Side-chain changes in a minibinder directed at Rhizobium RepC

The site on the replication initiation protein RepC from Rhizobium posed a problem of mixed chemistry. Its largely helical surface placed nonpolar side chains close to both acidic and basic ones, so a binder had to cover the former while accommodating charges of either sign. All structures and binding outcomes described here were computed, not measured.

Target sequence: MPDDDIVNVSLPLLRSALVHLSQMVPEVFDHWAVFRSSGGLLCRLCYVNPQVYQEAVEVLGQDLAIVALALTAERNADGSVLNPGGYLRELINRRRQGTLRLSRSLFGMASSIRKVH

Starting 66-residue minibinder: SDEGLTAAELLDKVRERLAANPGASPETVALTEDFIAAIEAISDEDVEASKARFLLRFVKIMEARQ

Co-folded model of the target and the binder:
Amino acid sequence: MPDDDIVNVSLPLLRSALVHLSQMVPEVFDHWAVFRSSGGLLCRLCYVNPQVYQEAVEVLGQDLAIVALALTAERNADGSVLNPGGYLRELINRRRQGTLRLSRSLFGMASSIRKVH
Amino acid sequence: SDEGLTAAELLDKVRERLAANPGASPETVALTEDFIAAIEAISDEDVEASKARFLLRFVKIMEARQ
Repeated sequence: MPDDDIVNVSLPLLRSALVHLSQMVPEVFDHWAVFRSSGGLLCRLCYVNPQVYQEAVEVLGQDLAIVALALTAERNADGSVLNPGGYLRELINRRRQGTLRLSRSLFGMASSIRKVH
Repeated sequence: SDEGLTAAELLDKVRERLAANPGASPETVALTEDFIAAIEAISDEDVEASKARFLLRFVKIMEARQ
């Protein structure tokens, strides 16, 4: 499971990519320690069952899981994802298959090159 | 009304909101308690202002997203 999809993910990248989340809860990106502990807040914000997030933690590890949840919250907030629990489950499945590319998605979103529709 | 509250007072509000929701799942309780523990463990001075703002934001989200 070792593709380290997160090695180049920084707080500035997250702020740039996750613009709706940054407007709604800007404090979440102040420090990694705060961000890492934000699972409960983000699940509430995007209506994800905490059990699905705990599965994400088990499969992805803590740091990749919180980034995946933040992406889920962003896509729910911008209207592109209507079923955030299902979206997060799909990210978990992509990780199990070795096809998860979160950093690539974040860089694409930060560039605004092709925003989600 | 909540704008003048200290981080300690806001932590108490998070605890109150959790206790007021006895139907909260064990996972919700665990995630909320992990958040409280993480916030309490941070001692960096440059994070203190963020603590109060983040806690206020969390209380508002708990109120809106019950």

In the starting model, the binder met RepC mainly through its second and third helices. Each variant was made from, and compared with, the best design so far, termed the template. All changes were in the binder.

1. Grafting R53H onto the template loosened its predicted grip on RepC. Binder Arg53, in helix 3, had rested against target Glu27 and formed a salt bridge with target Asp30. The variant could not be placed reliably. Histidine, shorter and mostly uncharged, was probably a poorer partner for this acidic patch.

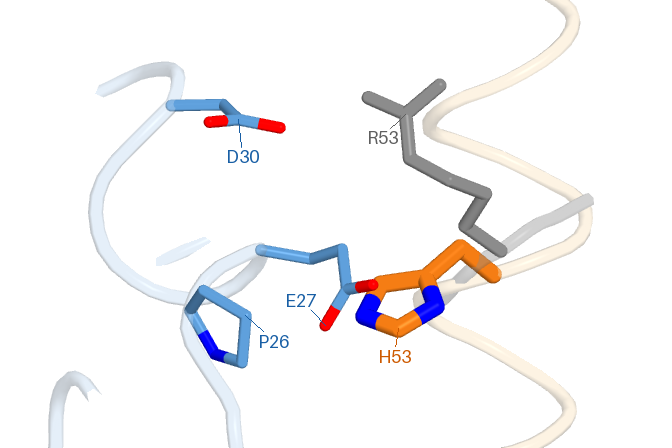
R53H laid onto the template's pose near target Glu27 and Asp30, with the old side chain gray, the new one orange and target residues blue. Only one of the repeated predictions is pictured each time, with dashes for its possible hydrogen bonds; some don't hold up in repeat predictions, and the text doesn't count them.

2. With R53K, F54Y and F58K together, predicted binding fell sharply. In helix 3, Arg53 had faced the acidic patch, Phe54 had contacted target Glu27, Val28, Val34 and Leu41, and Phe58 had covered target Leu41 and Arg44. No dependable pose emerged. A hydroxyl among nonpolar residues or a lysine beside Arg44 could have been costly, but the changes were not separated.

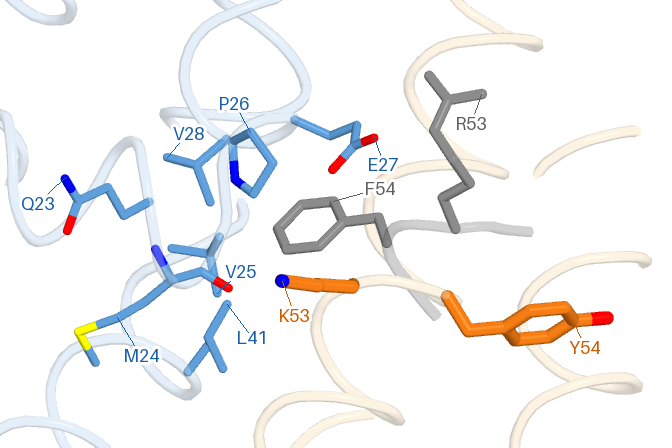
F54Y and R53K, with target residues including Val25, Glu27, Val28 and Leu41.

3. L31R was predicted to be highly detrimental to binding. Leu31, in helix 2, had lain against target Gly40, Pro50 and Tyr53, and the variant's placement was uncertain. A long, charged side chain presumably fitted badly where leucine had nestled against a helix at a glycine.

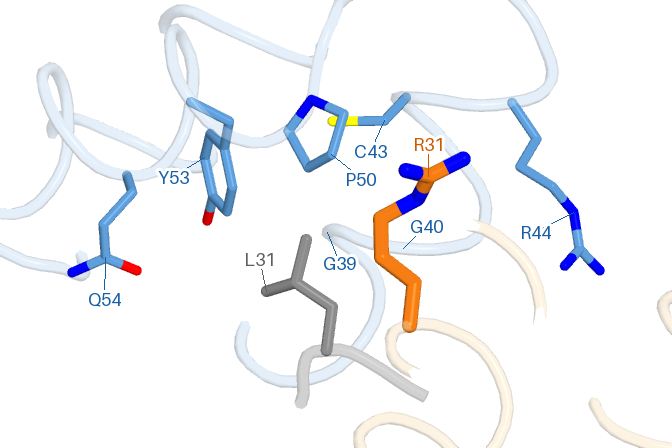
L31R, with target residues including Gly40, Arg44, Pro50 and Tyr53.

4. Under the combination of S1N, F35Y and M62Q, the modelled interaction was strongly favored, and this variant became the template. In helix 2, Phe35 had only grazed target Ser37, whereas Tyr35 hydrogen-bonded to its backbone and packed against target Leu41. In helix 3, Met62 had leaned on target Arg44, while Gln62 merely brushed Arg44 and Leu45. Loop position 1 made no lasting contact in either form.

The binder also shifted. Its Ser25 and Leu31 reached target Arg44, and its Lys51 reached target Val34. Binder Glu27 left target Pro50 and Gln51, and Leu31 left target Tyr53. Tyrosine's ability to combine packing with a hydrogen bond offered a plausible explanation, although no change was tested alone.

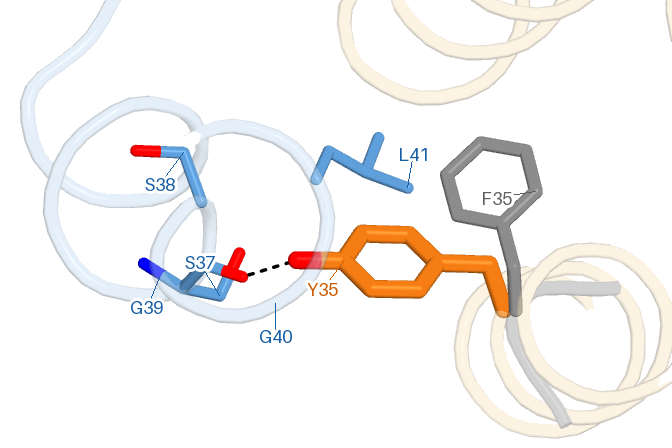
F35Y, with the previous binder laid onto the variant's pose, near target Ser37, Gly40 and Leu41.

5. L55Y likely disfavored complex formation by a wide margin. Leucine and tyrosine at this helix 3 position both touched target Leu41. Binder Ser50 gained a hydrogen bond to target Asp30, but those from binder Ser25 to target Arg44 and from binder Tyr35 to target Ser37 disappeared, as did the packing of binder Phe54 on target Val34. The larger ring may have disturbed the surrounding fit.

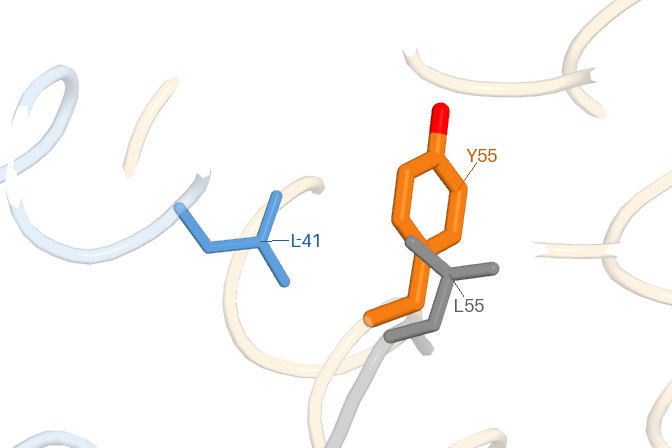
L55Y beside target Leu41.

6. Introducing I61E greatly loosened the predicted grip. Ile61, in helix 3, had sat against target Met24 and Leu45, and the variant had no well-defined pose. These nonpolar neighbors probably offered a carboxylate nothing to compensate for the loss of its surrounding water.

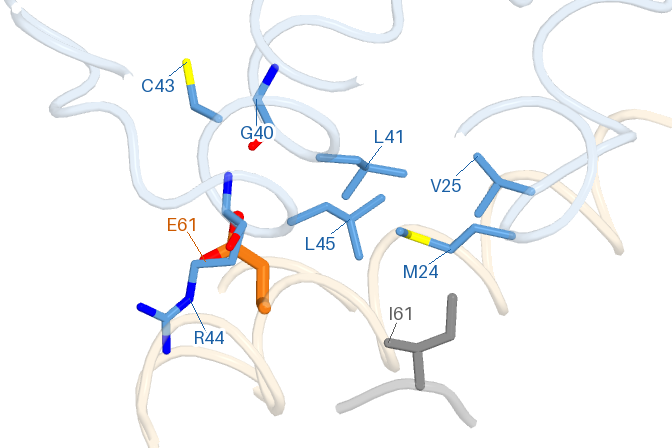
I61E laid onto the template's pose, near target Met24, Leu41, Arg44 and Leu45.

7. With E27F, R53K and F58E, computed binding dropped steeply. Binder Glu27, in helix 2, had contacted target Arg44, while binder Arg53 had contacted target Glu27. Phe58 had spanned target Leu41, Arg44 and Leu45. The new complex could not be modelled with confidence. Removing an acid beside Arg44 and placing a charge against the leucines were both possible causes.

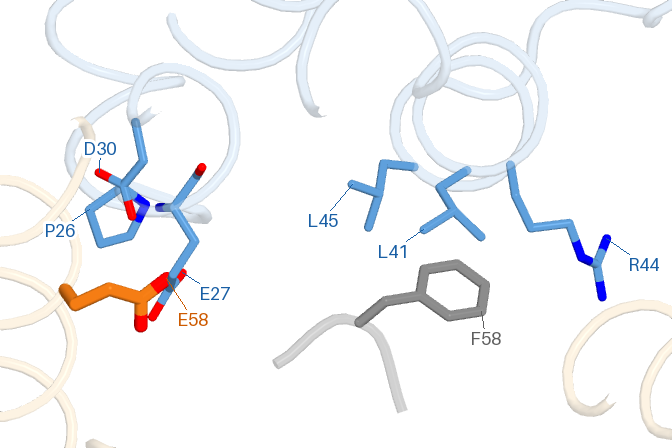
F58E laid onto the template's pose, near target Leu41, Arg44 and Leu45.

8. The set K51L, L55S and Q62D was predicted to be very detrimental. Along helix 3, Lys51 had packed against target Val34 and hydrogen-bonded to target Ser37, Leu55 had met target Leu41, and Gln62 had lightly touched target Arg44 and Leu45. No reliable arrangement was found. Serine may have left Leu41 poorly covered, though the loss could not be assigned to one change.

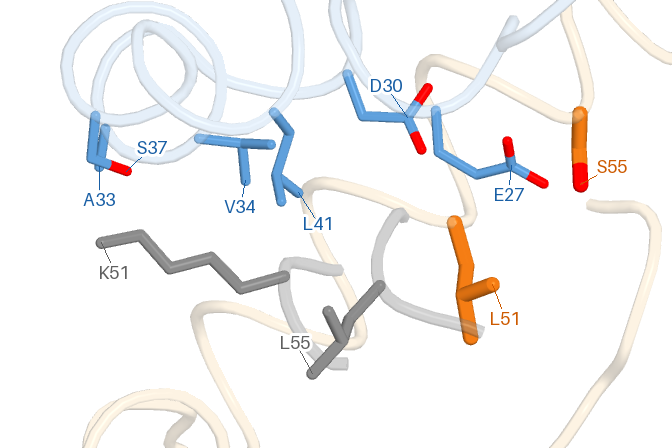
K51L and L55S laid onto the template's pose, near target Val34, Ser37 and Leu41.

9. Under T28V, interaction with RepC was expected to be strongly favored, and the change was carried forward. Thr28, in helix 2, had hydrogen-bonded to target Arg44. Valine packed against that residue instead, and the hydrogen bond from binder Ser25 to Arg44 also vanished. Because valine resembles threonine with a methyl in place of the hydroxyl, the result suggested that nonpolar contact with the arginine was worth more here than those hydrogen bonds.

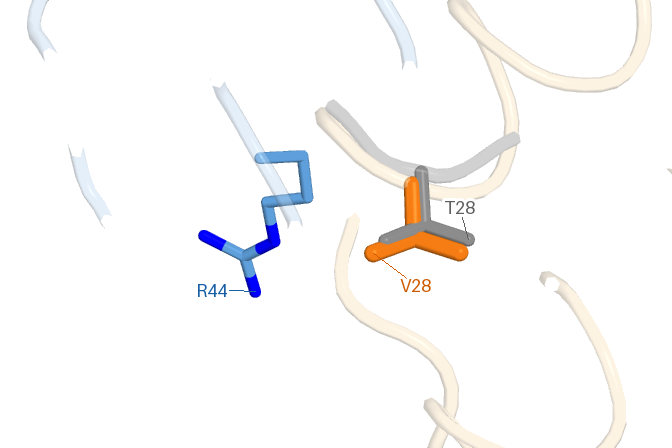
T28V beside target Arg44.

10. K51M likely favored complex formation, and it joined the template. Lys51 had contacted target Val34 and hydrogen-bonded to target Ser37, whereas methionine packed against both. It probably preserved lysine's reach while avoiding a charge next to the valine.

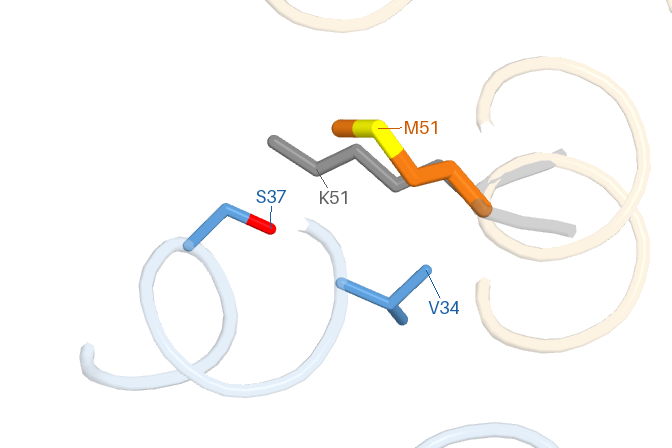
K51M beside target Val34 and Ser37.

11. Grafting R53Y onto the template markedly weakened its predicted hold. Arg53 had lain along target Glu27, and with tyrosine the pose was unresolved. As with histidine, a stiff ring lacking a full positive charge seemed ill suited to this acidic edge.

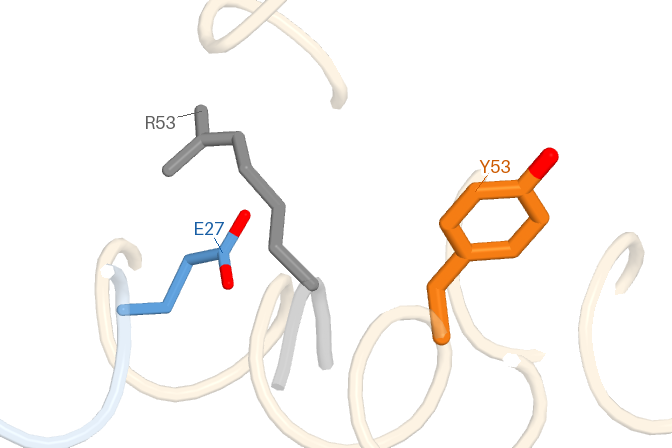
R53Y laid onto the template's pose, beside target Glu27.

12. With V28I, L31N and R57M, predicted binding went down substantially. Binder Val28 had touched target Arg44, and Leu31 had fitted against target Gly40, Leu41 and Arg44. Arg57, in helix 3, had run along target Val25, Pro26 and Glu27, forming a salt bridge with the last. The variant lacked a trustworthy pose. Extra bulk at 28, polarity at 31 and loss of charge at 57 could each have contributed.

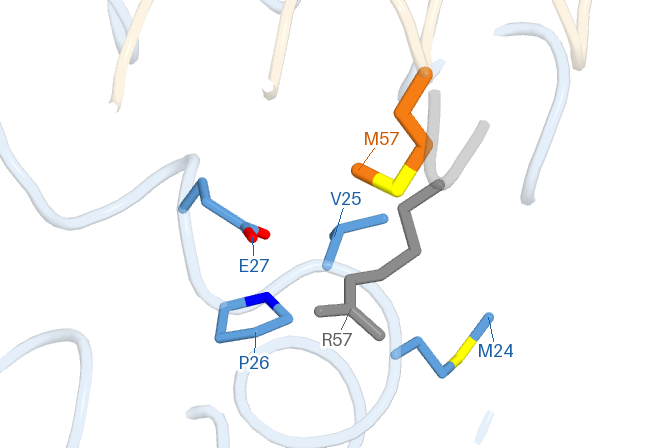
R57M near target Met24, Val25, Pro26 and Glu27.

13. The combination of D2Y, I42V and Q62E was likely about neutral for binding, and the template was retained. Loop positions 2 and 42 had no persistent target contacts before or after. Gln62, which in this template hydrogen-bonded to target Arg44, gave way to a glutamate that packed against it and formed a salt bridge. Binder Phe54 also regained target Val34. These added contacts brought no evident net benefit.

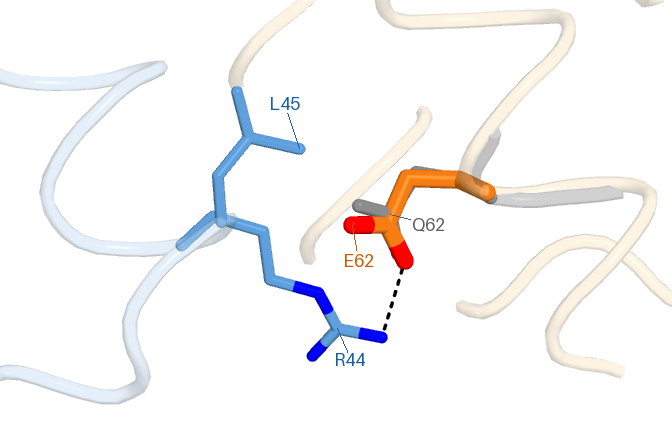
Q62E beside target Arg44 and Leu45.

14. Under F54L, the modelled interaction was essentially unaffected, and phenylalanine was kept. Phe54 had contacted target Val25, Glu27, Val28, Ser38 and Leu41, of which leucine retained Val25, Val28 and Leu41. Covering the nonpolar residues therefore appeared sufficient, with no need for an aromatic ring.

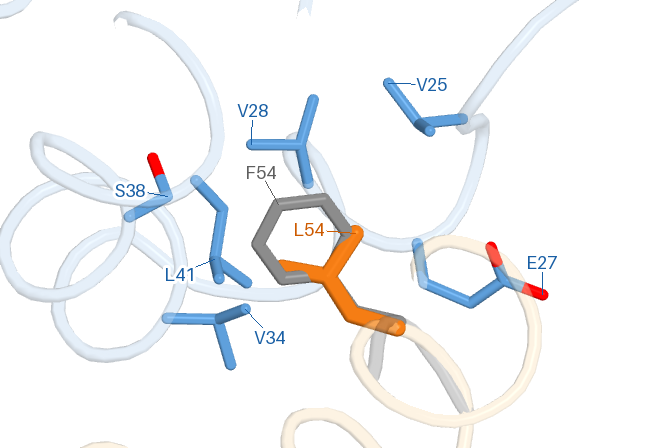
F54L among target Val25, Glu27, Val28, Val34, Ser38 and Leu41.

15. R53K alone likely left complex formation about the same, and it was not adopted. Lysine rested against target Glu27 as arginine had, consistent with a preference for a long, flexible cation. This pointed to the accompanying changes as the likelier causes of the losses in variants 2 and 7, although their templates differed.

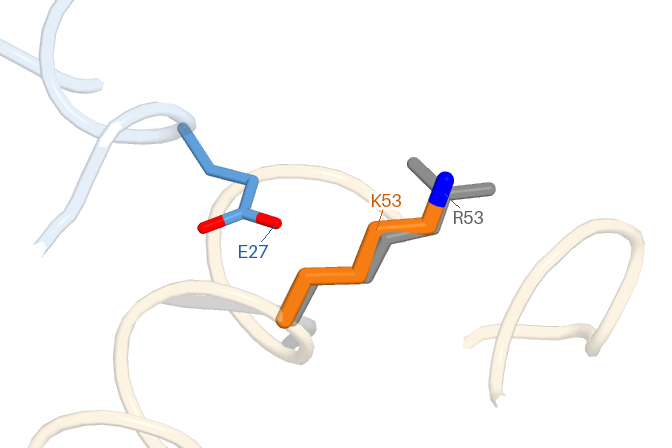
R53K beside target Glu27.

16. Introducing R57K left the predicted grip nearly unchanged, and the template stood. Lysine gave up arginine's contacts with target Val25 and Pro26 but preserved the packing and salt bridge with target Glu27. The charge pair seemed to matter more than the additional packing.

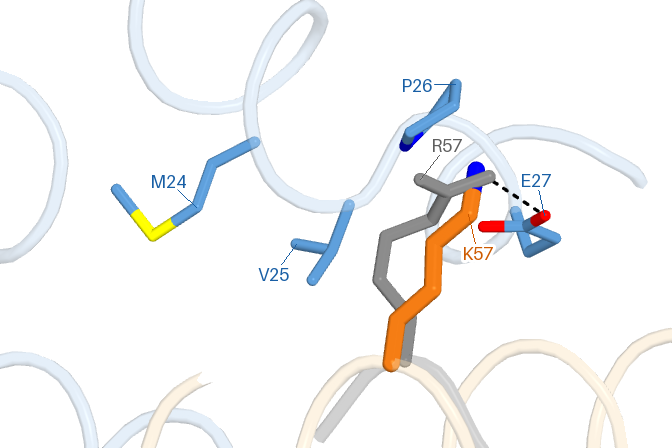
R57K near target Met24, Val25, Pro26 and Glu27.

17. With D46Q, computed binding stayed roughly level, and the change was not kept. Asp46, in helix 3, had only skimmed target His31, and glutamine made no stable contact. The position was probably too peripheral to contribute much.

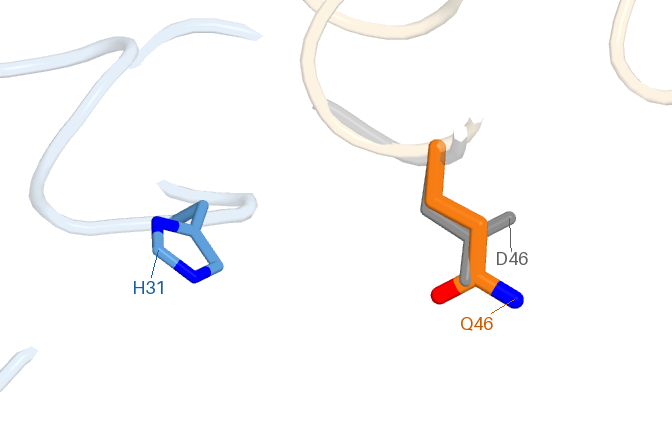
D46Q near target His31.

18. L31F was predicted to be severely detrimental to binding. Leu31 had been seated against target Gly40, Leu41 and Arg44, whereas phenylalanine made only glancing contact with Gly40 and Leu41. Together with L31R, this suggested that the spot accommodated larger side chains poorly, even a hydrophobic one.

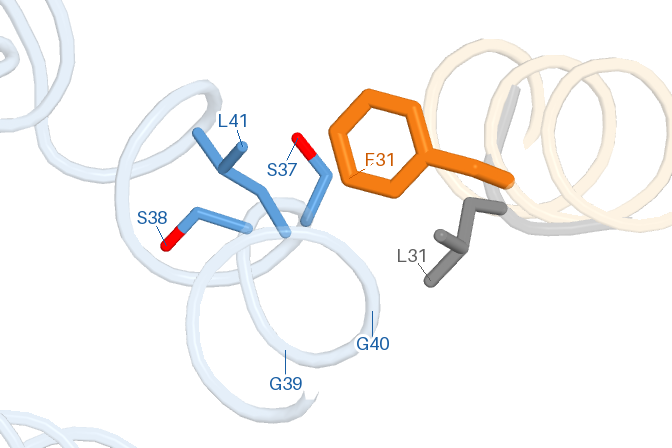
L31F, with the template laid onto the variant's pose, near target Ser37, Gly40 and Leu41.

19. Under Q62M, the expected interaction was little affected, and glutamine remained. The original methionine packed against target Arg44 in place of glutamine's hydrogen bond, and binder Arg65 came close to that like-charged residue. The tolerated reversal suggested that M62Q had not driven the gain in variant 4, indirectly supporting a role for Tyr35.

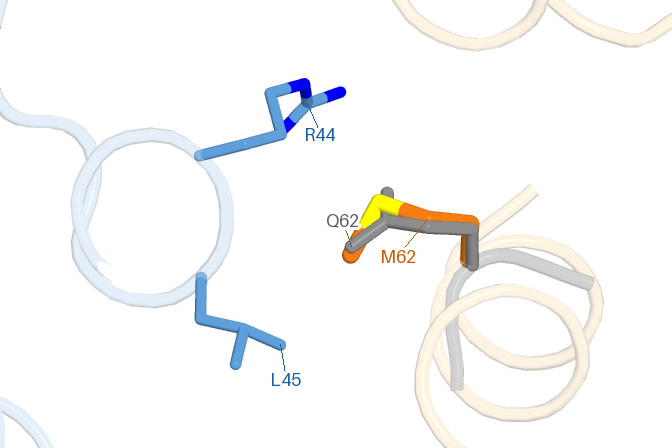
Q62M beside target Arg44 and Leu45.

The best design overall was variant 10, which carried S1N, T28V, F35Y, K51M and M62Q. It had a confidently modelled interface and was predicted to bind far better than the starting design.

Final sequence: NDEGLTAAELLDKVRERLAANPGASPEVVALTEDYIAAIEAISDEDVEASMARFLLRFVKIQEARQ

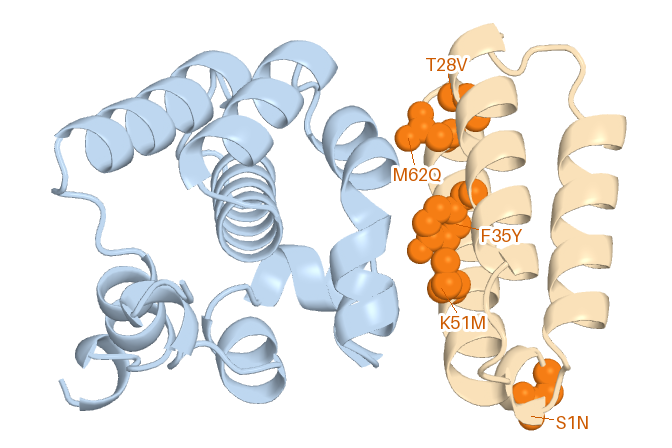
The final complex, with the target pale blue, the binder pale orange and side chains differing from the start shown as orange spheres.

The predictions favored well-fitted nonpolar coverage of the RepC surface around Leu41. On binder helix 2, this meant valine at 28 against target Arg44 and leucine at 31 against target Gly40, Leu41 and Arg44. Tyr35 against target Leu41 was also favored, though only as part of a combined change. On helix 3, the preferred residues were methionine at 51 over target Val34 and Ser37, phenylalanine or leucine at 54, leucine at 55, and isoleucine at 61 against target Met24 and Leu45. Phe58 covered target Leu41, Arg44 and Leu45, but was never changed alone.

Beside target Glu27, the predictions favored arginine or lysine at binder positions 53 and 57. Binder Glu27 paired with target Arg44 and binder Arg65 hydrogen-bonded to target Leu45 and Tyr47 in the final model, although neither was tested individually. Positions 46 and 62 showed some latitude.

The predictions argued against rings at 53, larger side chains at 31 and 55, and charge at 61 and probably 58. Hydrogen bonds at 28 and 51 were not worth preserving when a nonpolar side chain of similar shape could pack in their place.